Nanobody recognition of a Vibrio cytochrome c domain

A tryptophan in a short helix, just beyond a proline-containing loop, is the most distinctive residue of this site on a cytochrome c domain-containing protein from Vibrio. The binder is a nanobody of 112 residues.

Target sequence: MNKITPILILATSLAYASISHATPLDSAKQNYQSLCSSCHGKLGHGDGIAANGLKETPSNIYQELNSWFETEAELIDVVLNGNEEMPAWGSVLDQQQVKEIFAYIEHINQDK

Starting nanobody: EVQLVESGGGLVQAGGSLRLSCVASGITISNAVLAWYRQPPGNERDWVATIYQGAAAYADSVKGRFTVSRDNAKNTLYLQMNSLEPEDTATYYCWDMQRNIWGQGTLVTVSS

Numbering is sequential along each chain and follows no antibody scheme. All structures and changes in binding described here are computed, with none measured at the bench.

At the outset, the target's Trp89 meets the binder's Val33, Thr50 and Met97. The binder's CDR3 also reaches target Ser34, Ser38, Ile49 and Ala50, while its framework lies along two target loops that carry Lys55 and Glu85. Each variant makes one mutation in the current lead, initially the starting nanobody, and is compared with it.

1. A55S adds a hydroxyl to the binder's Ala55, a CDR2 residue resting against target Val92. The calculation suggests poorer binding, and the starting design remains the lead. The variant cannot be placed reliably on the target, so its contacts are unknown. A polar group may be unwelcome beside valine, but this is conjecture.

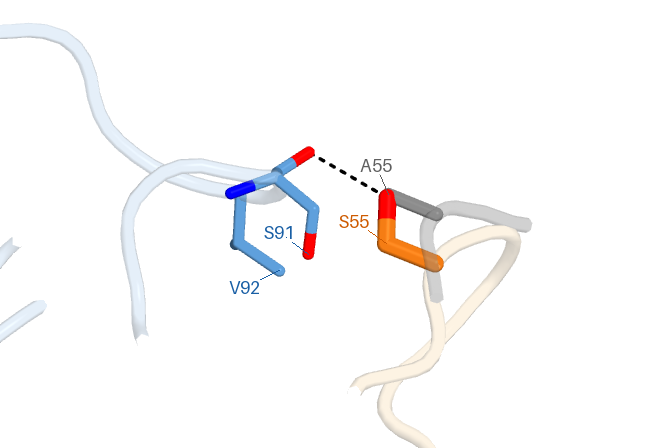
A55S near target Ser91 and Val92, with the old side chain in gray, the new one in orange and target residues in blue. Throughout, dashed lines are the polar contacts of just the one model drawn; some don't hold up in repeat predictions, and the text doesn't count them.

2. Y52G removes the side chain of the binder's Tyr52, which lies in CDR2 against target Leu35. The variant is predicted to be a worse binder and is set aside. Again no dependable bound structure emerges. Glycine offers no side-chain surface and frees the backbone, which could leave CDR2 less well organized.

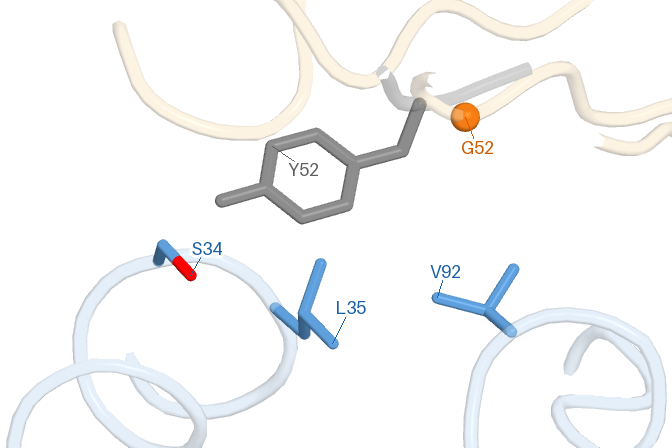
Y52G beside target Ser34, Leu35 and Val92.

3. Y52A replaces the same tyrosine, and its contact with target Leu35, with a methyl group. Predicted binding strength is higher than for the starting design, and this variant becomes the current lead. Ala52 touches target Val92, while the binder's neighboring Gln53 gains a hydrogen bond to target Asn31 and its own contact with Val92. Removing the ring may let CDR2 settle more closely, without the looseness that glycine brings.

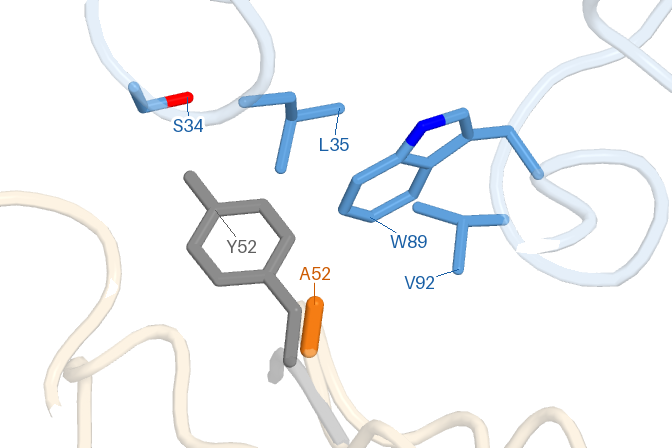
Y52A among target Ser34, Leu35, Trp89 and Val92.

4. A57F puts an aromatic ring in place of the binder's Ala57, a CDR2 residue that only grazes target Ala88 and Ser91. The prediction is a gain in affinity, and the mutation joins Y52A in the lead. Phe57 spreads across target Pro87, Ala88, Trp89 and Val92, a largely nonpolar patch whose burial probably explains the gain. Nearby contacts also shift: the binder's Tyr37 moves its hydrogen bond from the backbone of target Glu85 to the side chain, and binder Thr50 gains contact with Pro87 as Trp47 loses it.

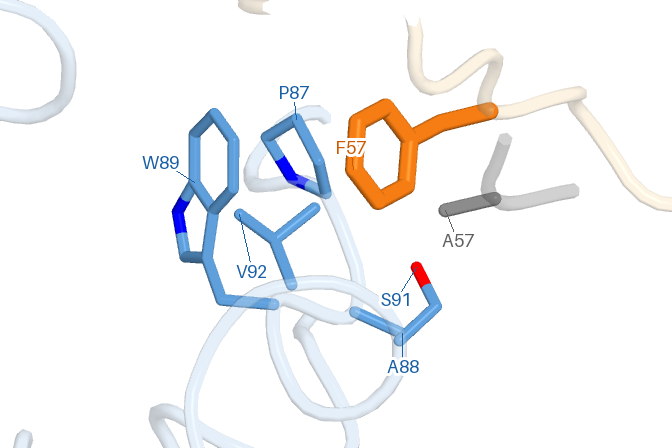
A57F with target Pro87, Ala88, Trp89, Ser91 and Val92.

5. A55S is now made in a lead where the binder's Ala55 only brushes target Ser91 and Val92. The mutation is expected to weaken binding greatly and is not kept. Serine makes the same marginal contacts. Elsewhere, the binder's Gln53 loses a hydrogen bond to target Ser34, while CDR3 picks up contacts with target Ser38 and Ala50. These changes do not account for so large an effect.

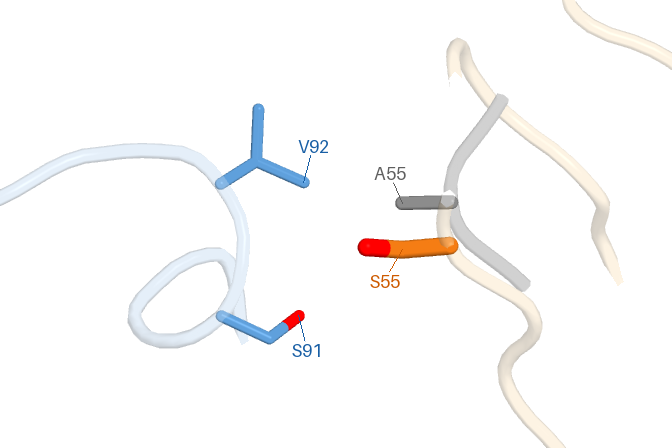
A55S next to target Ser91 and Val92.

6. F57L exchanges the binder's ring, which covers target Pro87, Ala88, Trp89 and Val92, for a branched aliphatic chain. Modelling points to poorer binding, so Phe57 stays. Leucine touches target Trp89, Ser91 and Val92 but gives up Pro87 and Ala88. In the binder's framework, Glu44 and Arg45 form salt bridges to target Lys55 and Glu85, respectively, while Asp46 loses one to Lys55. The new charge pairs apparently cannot compensate for reduced coverage of the patch.

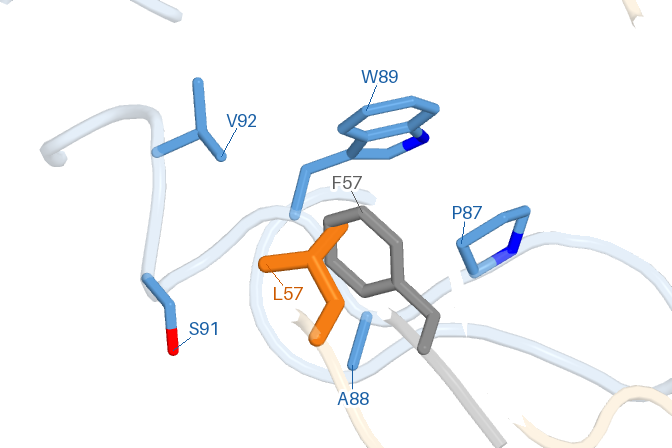
F57L against the target's Pro87, Ala88, Trp89, Ser91 and Val92.

7. R99S shortens and neutralizes the binder's Arg99, a CDR3 residue in glancing contact with target Ile49. The result is predicted to be a much worse binder, and arginine is retained. Serine grazes Ile49 just as lightly; binder Asn100 gains contact with target Ala50, and binder Trp47 loses contact with target Glu85. The contacts offer no clear explanation, though arginine might support the shape of CDR3 or contribute through its charge.

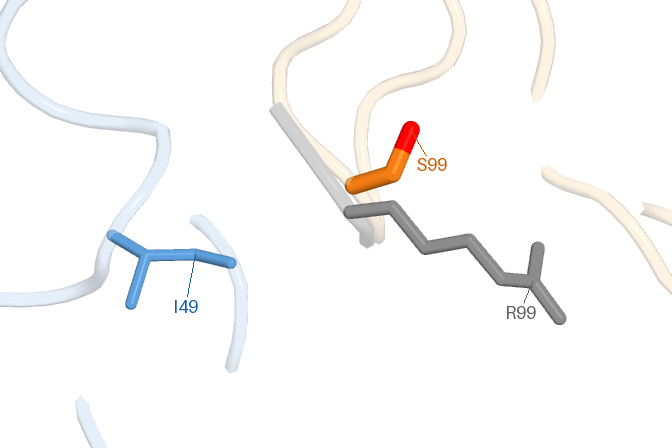
R99S beside target Ile49.

8. T50V swaps a hydroxyl for a methyl group at the binder's Thr50, which meets target Pro87 from CDR2. Computed binding strength exceeds that of the current lead, which now becomes Y52A+A57F+T50V. Val50 touches both Pro87 and Trp89 of the target, and binder Trp47 moves from target Glu85 onto Pro87 and Ala88. The binder's Tyr37 returns to the Glu85 backbone, and its Asp46 loses the salt bridge to target Lys55. Valine is close to threonine in shape, so the gain probably comes from a more fully nonpolar surface facing the two rings.

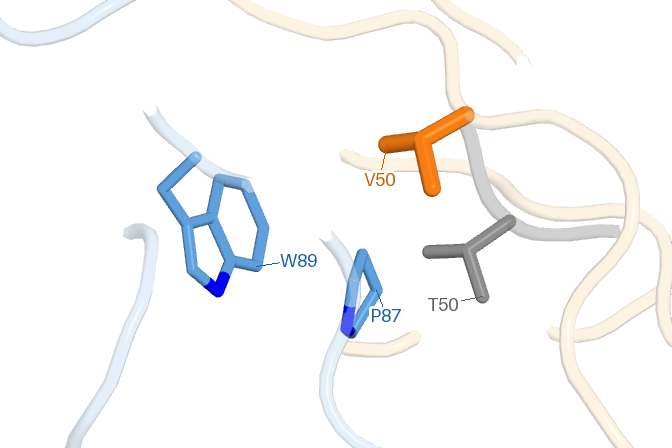
T50V with target Pro87 and Trp89.

9. Q53K places a positive charge at the binder's Gln53, a CDR2 residue that hydrogen-bonds to target Asn31 and leans on Leu35. The prediction shows no real difference in affinity, and the lead keeps glutamine. Lysine preserves both interactions, presumably because it too combines an aliphatic stem with a hydrogen-bond donor at the tip.

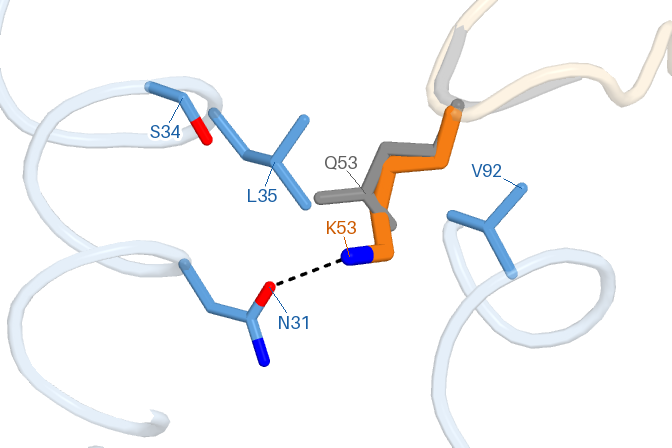
Q53K near target Asn31, Ser34, Leu35 and Val92.

10. W95F reduces the ring system of the binder's Trp95, which sits at the base of CDR3 and lightly contacts target Cys39, Ala50 and Leu54. The mutation is predicted to weaken binding sharply and is dropped. Phenylalanine retains only a slight contact with Ala50. The larger indole may fill space at the interface or brace CDR3, since the lost contacts alone seem too faint to explain the result.

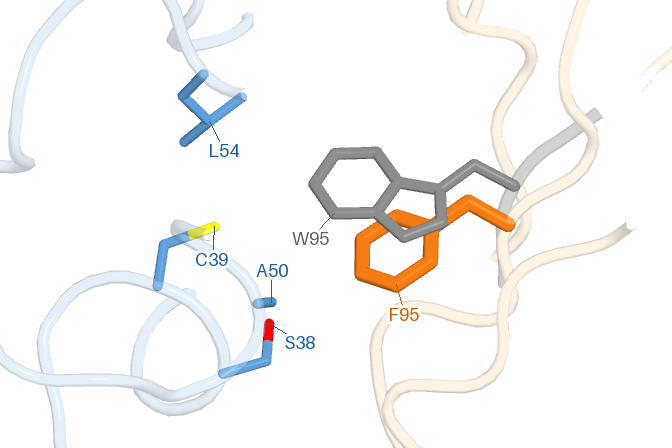
W95F among target Ser38, Cys39, Ala50 and Leu54.

11. M97N substitutes a short amide for the binder's Met97, a CDR3 residue whose side chain lies against target Pro87 and Trp89 and whose backbone hydrogen-bonds to target Ser38. The calculation suggests far poorer binding, and Met97 remains. No trustworthy arrangement of the complex is found. Asparagine probably lacks the reach and nonpolar character needed beside these rings.

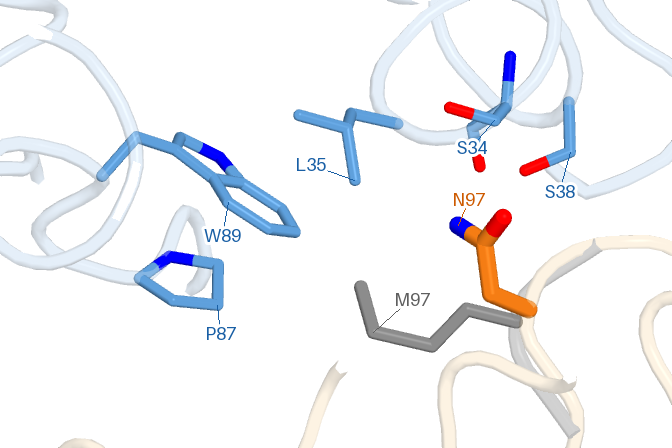
M97N, laid onto the earlier design's pose, with target Ser34, Leu35, Ser38, Pro87 and Trp89.

12. F57L is made with Val50 present, in a lead whose Phe57 spans target Pro87, Ala88, Trp89, Ser91 and Val92. The variant is expected to be a worse binder and is not adopted. Leucine holds only Trp89 and Val92. In both backgrounds it misses Pro87 and Ala88, suggesting that the breadth of the ring matters.

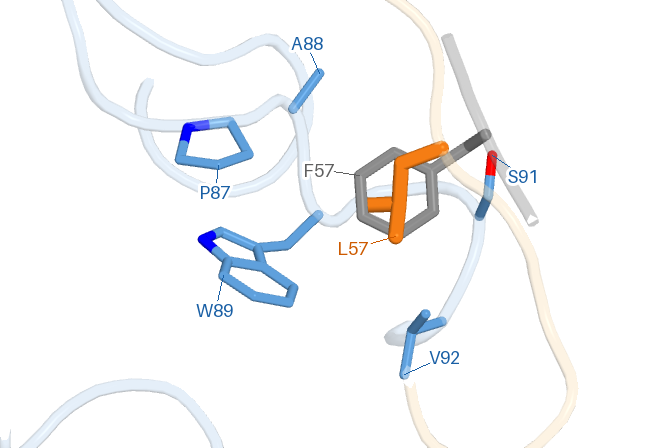
F57L facing target Pro87, Ala88, Trp89, Ser91 and Val92.

13. F57A returns the binder's position 57 to its original alanine, removing the ring from the same target patch. Predicted binding strength falls far below that of the current lead, which stands. Alanine merely skims target Ala88 and Ser91. Other binder residues adjust, with Ala56 forming a backbone hydrogen bond to Ser91 and Gln53 shifting from target Leu35 to Val92, but these evidently do not replace the buried aromatic surface.

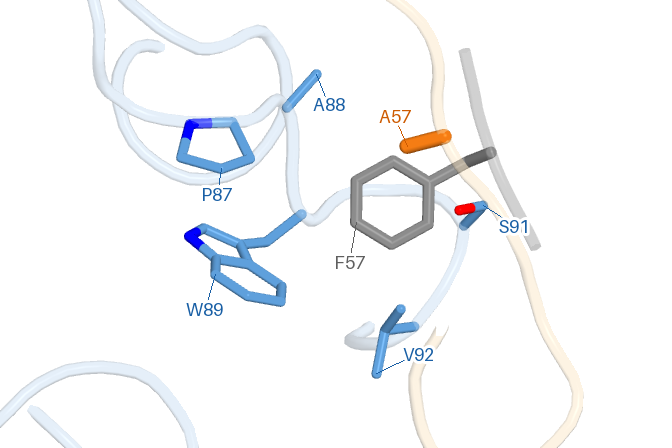
F57A opposite target Pro87, Ala88, Trp89, Ser91 and Val92.

14. A52L enlarges the binder's Ala52, by now only in light contact with target Leu35, Trp89 and Val92. Affinity is predicted to be about the same, and alanine is kept. Leucine grazes Leu35 and Val92, while binder Gln53 loses its hold on target Asn31 and Leu35. Position 52 thus seems to tolerate some aliphatic bulk, and the Gln53 contacts appear dispensable in this variant.

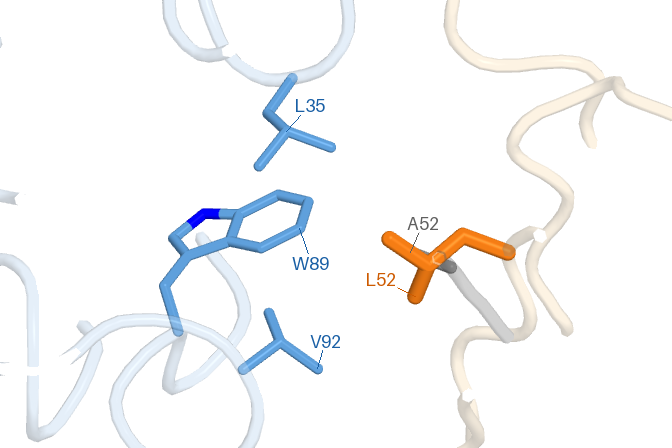
A52L near target Leu35, Trp89 and Val92.

15. F57P replaces the binder's phenyl ring, which lies over the patch around target Trp89, with the compact ring of proline. The mutation is computed to weaken binding, so the lead is unchanged. Proline reaches only target Val92, which the binder's Gln53 and Ala55 now also touch. Contact gathers at one edge of the patch, and leaving the rest uncovered is the likely cost.

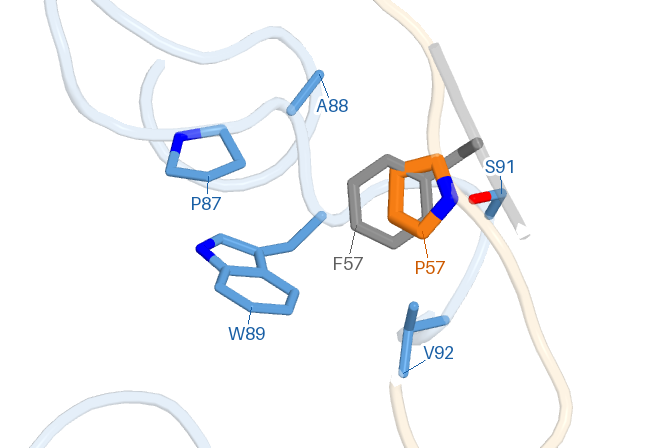
F57P alongside target Pro87, Ala88, Trp89, Ser91 and Val92.

16. M97Y introduces a phenolic ring where the binder's methionine meets target Pro87 and Trp89 and bonds through its backbone to Ser38. Modelling indicates much poorer binding, and methionine is again retained. The variant has no well-defined placement on the target. Taken with M97N, this suggests a space suited to a slender, flexible, nonpolar chain, which neither replacement provides.

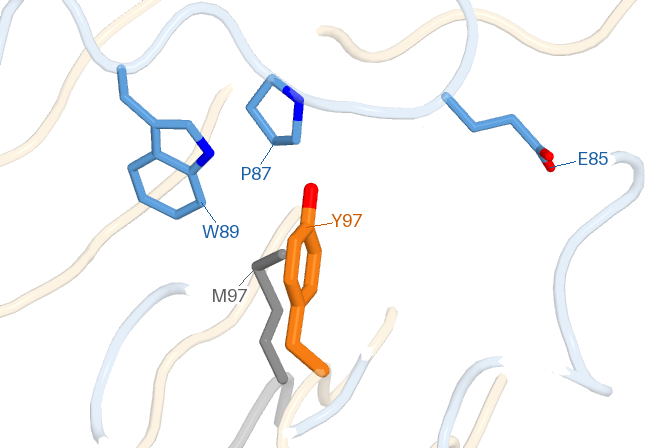
M97Y with target Glu85, Pro87 and Trp89.

17. Q98K changes the binder's Gln98, a CDR3 residue that rests on target Ser34 and hydrogen-bonds to its backbone. The variant is predicted to be a worse binder and is discarded. Lysine still touches Ser34 but loses the hydrogen bond, and binder Glu44 comes close to the like-charged target Glu84. Either change could contribute; the amide seems better placed than the longer amine to meet this backbone.

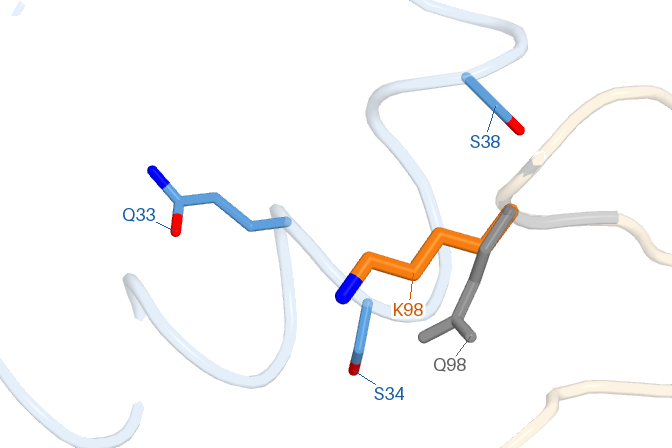
Q98K beside target Gln33, Ser34 and Ser38.

18. F57M puts a flexible thioether in place of the binder's ring on target Pro87, Ala88, Trp89, Ser91 and Val92. Computed binding strength is far lower than for the current lead, and Phe57 stays. Methionine touches only Trp89 and Val92, while binder Gln53 adds a contact with Val92. Incomplete coverage is again the probable cause, although the contacts do not explain why the loss is larger than with leucine or proline.

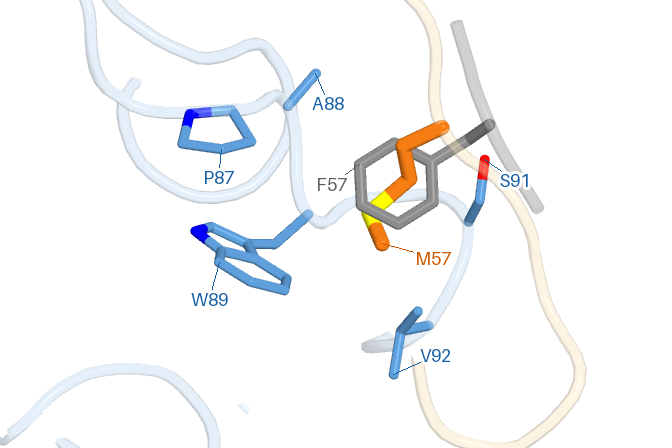
F57M against target Pro87, Ala88, Trp89, Ser91 and Val92.

The best design overall is Y52A+A57F+T50V, with all three mutations in CDR2. It is predicted to bind far better than the starting nanobody, and its modelled interface is of moderate confidence.

Final nanobody: EVQLVESGGGLVQAGGSLRLSCVASGITISNAVLAWYRQPPGNERDWVAVIAQGAAFYADSVKGRFTVSRDNAKNTLYLQMNSLEPEDTATYYCWDMQRNIWGQGTLVTVSS

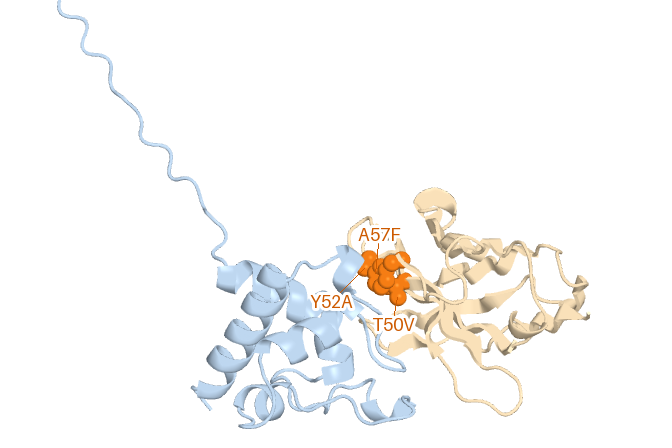
The final complex, with the target in pale blue, the binder in pale orange and the side chains that differ from the start as orange spheres.

The predictions favor, above all, nonpolar coverage of the target's Pro87, Ala88, Trp89 and Val92. On the binder, this means a broad aromatic ring at position 57, valine rather than threonine at 50, and flexible methionine at 97, with framework Trp47 alongside. Binder position 52 suits alanine or leucine, and position 53 accepts glutamine or lysine.

Polar contacts surround this core in the model. The binder's Gln98, Asn100, Tyr37 and Arg45 hydrogen-bond to the backbone of target Ser34, Ile49, Glu85 and Gly53, respectively, and binder Glu44 pairs with target Lys55. Of these binder residues only Gln98 is tested, and its amide is preferred to lysine.

The predictions argue against alanine, leucine, proline or methionine at binder position 57, glycine or tyrosine at 52, and asparagine or tyrosine at 97. They also favor keeping the binder's Ala55, Trp95 and Arg99, which touch the target only lightly, yet whose tested replacements bring large computed losses.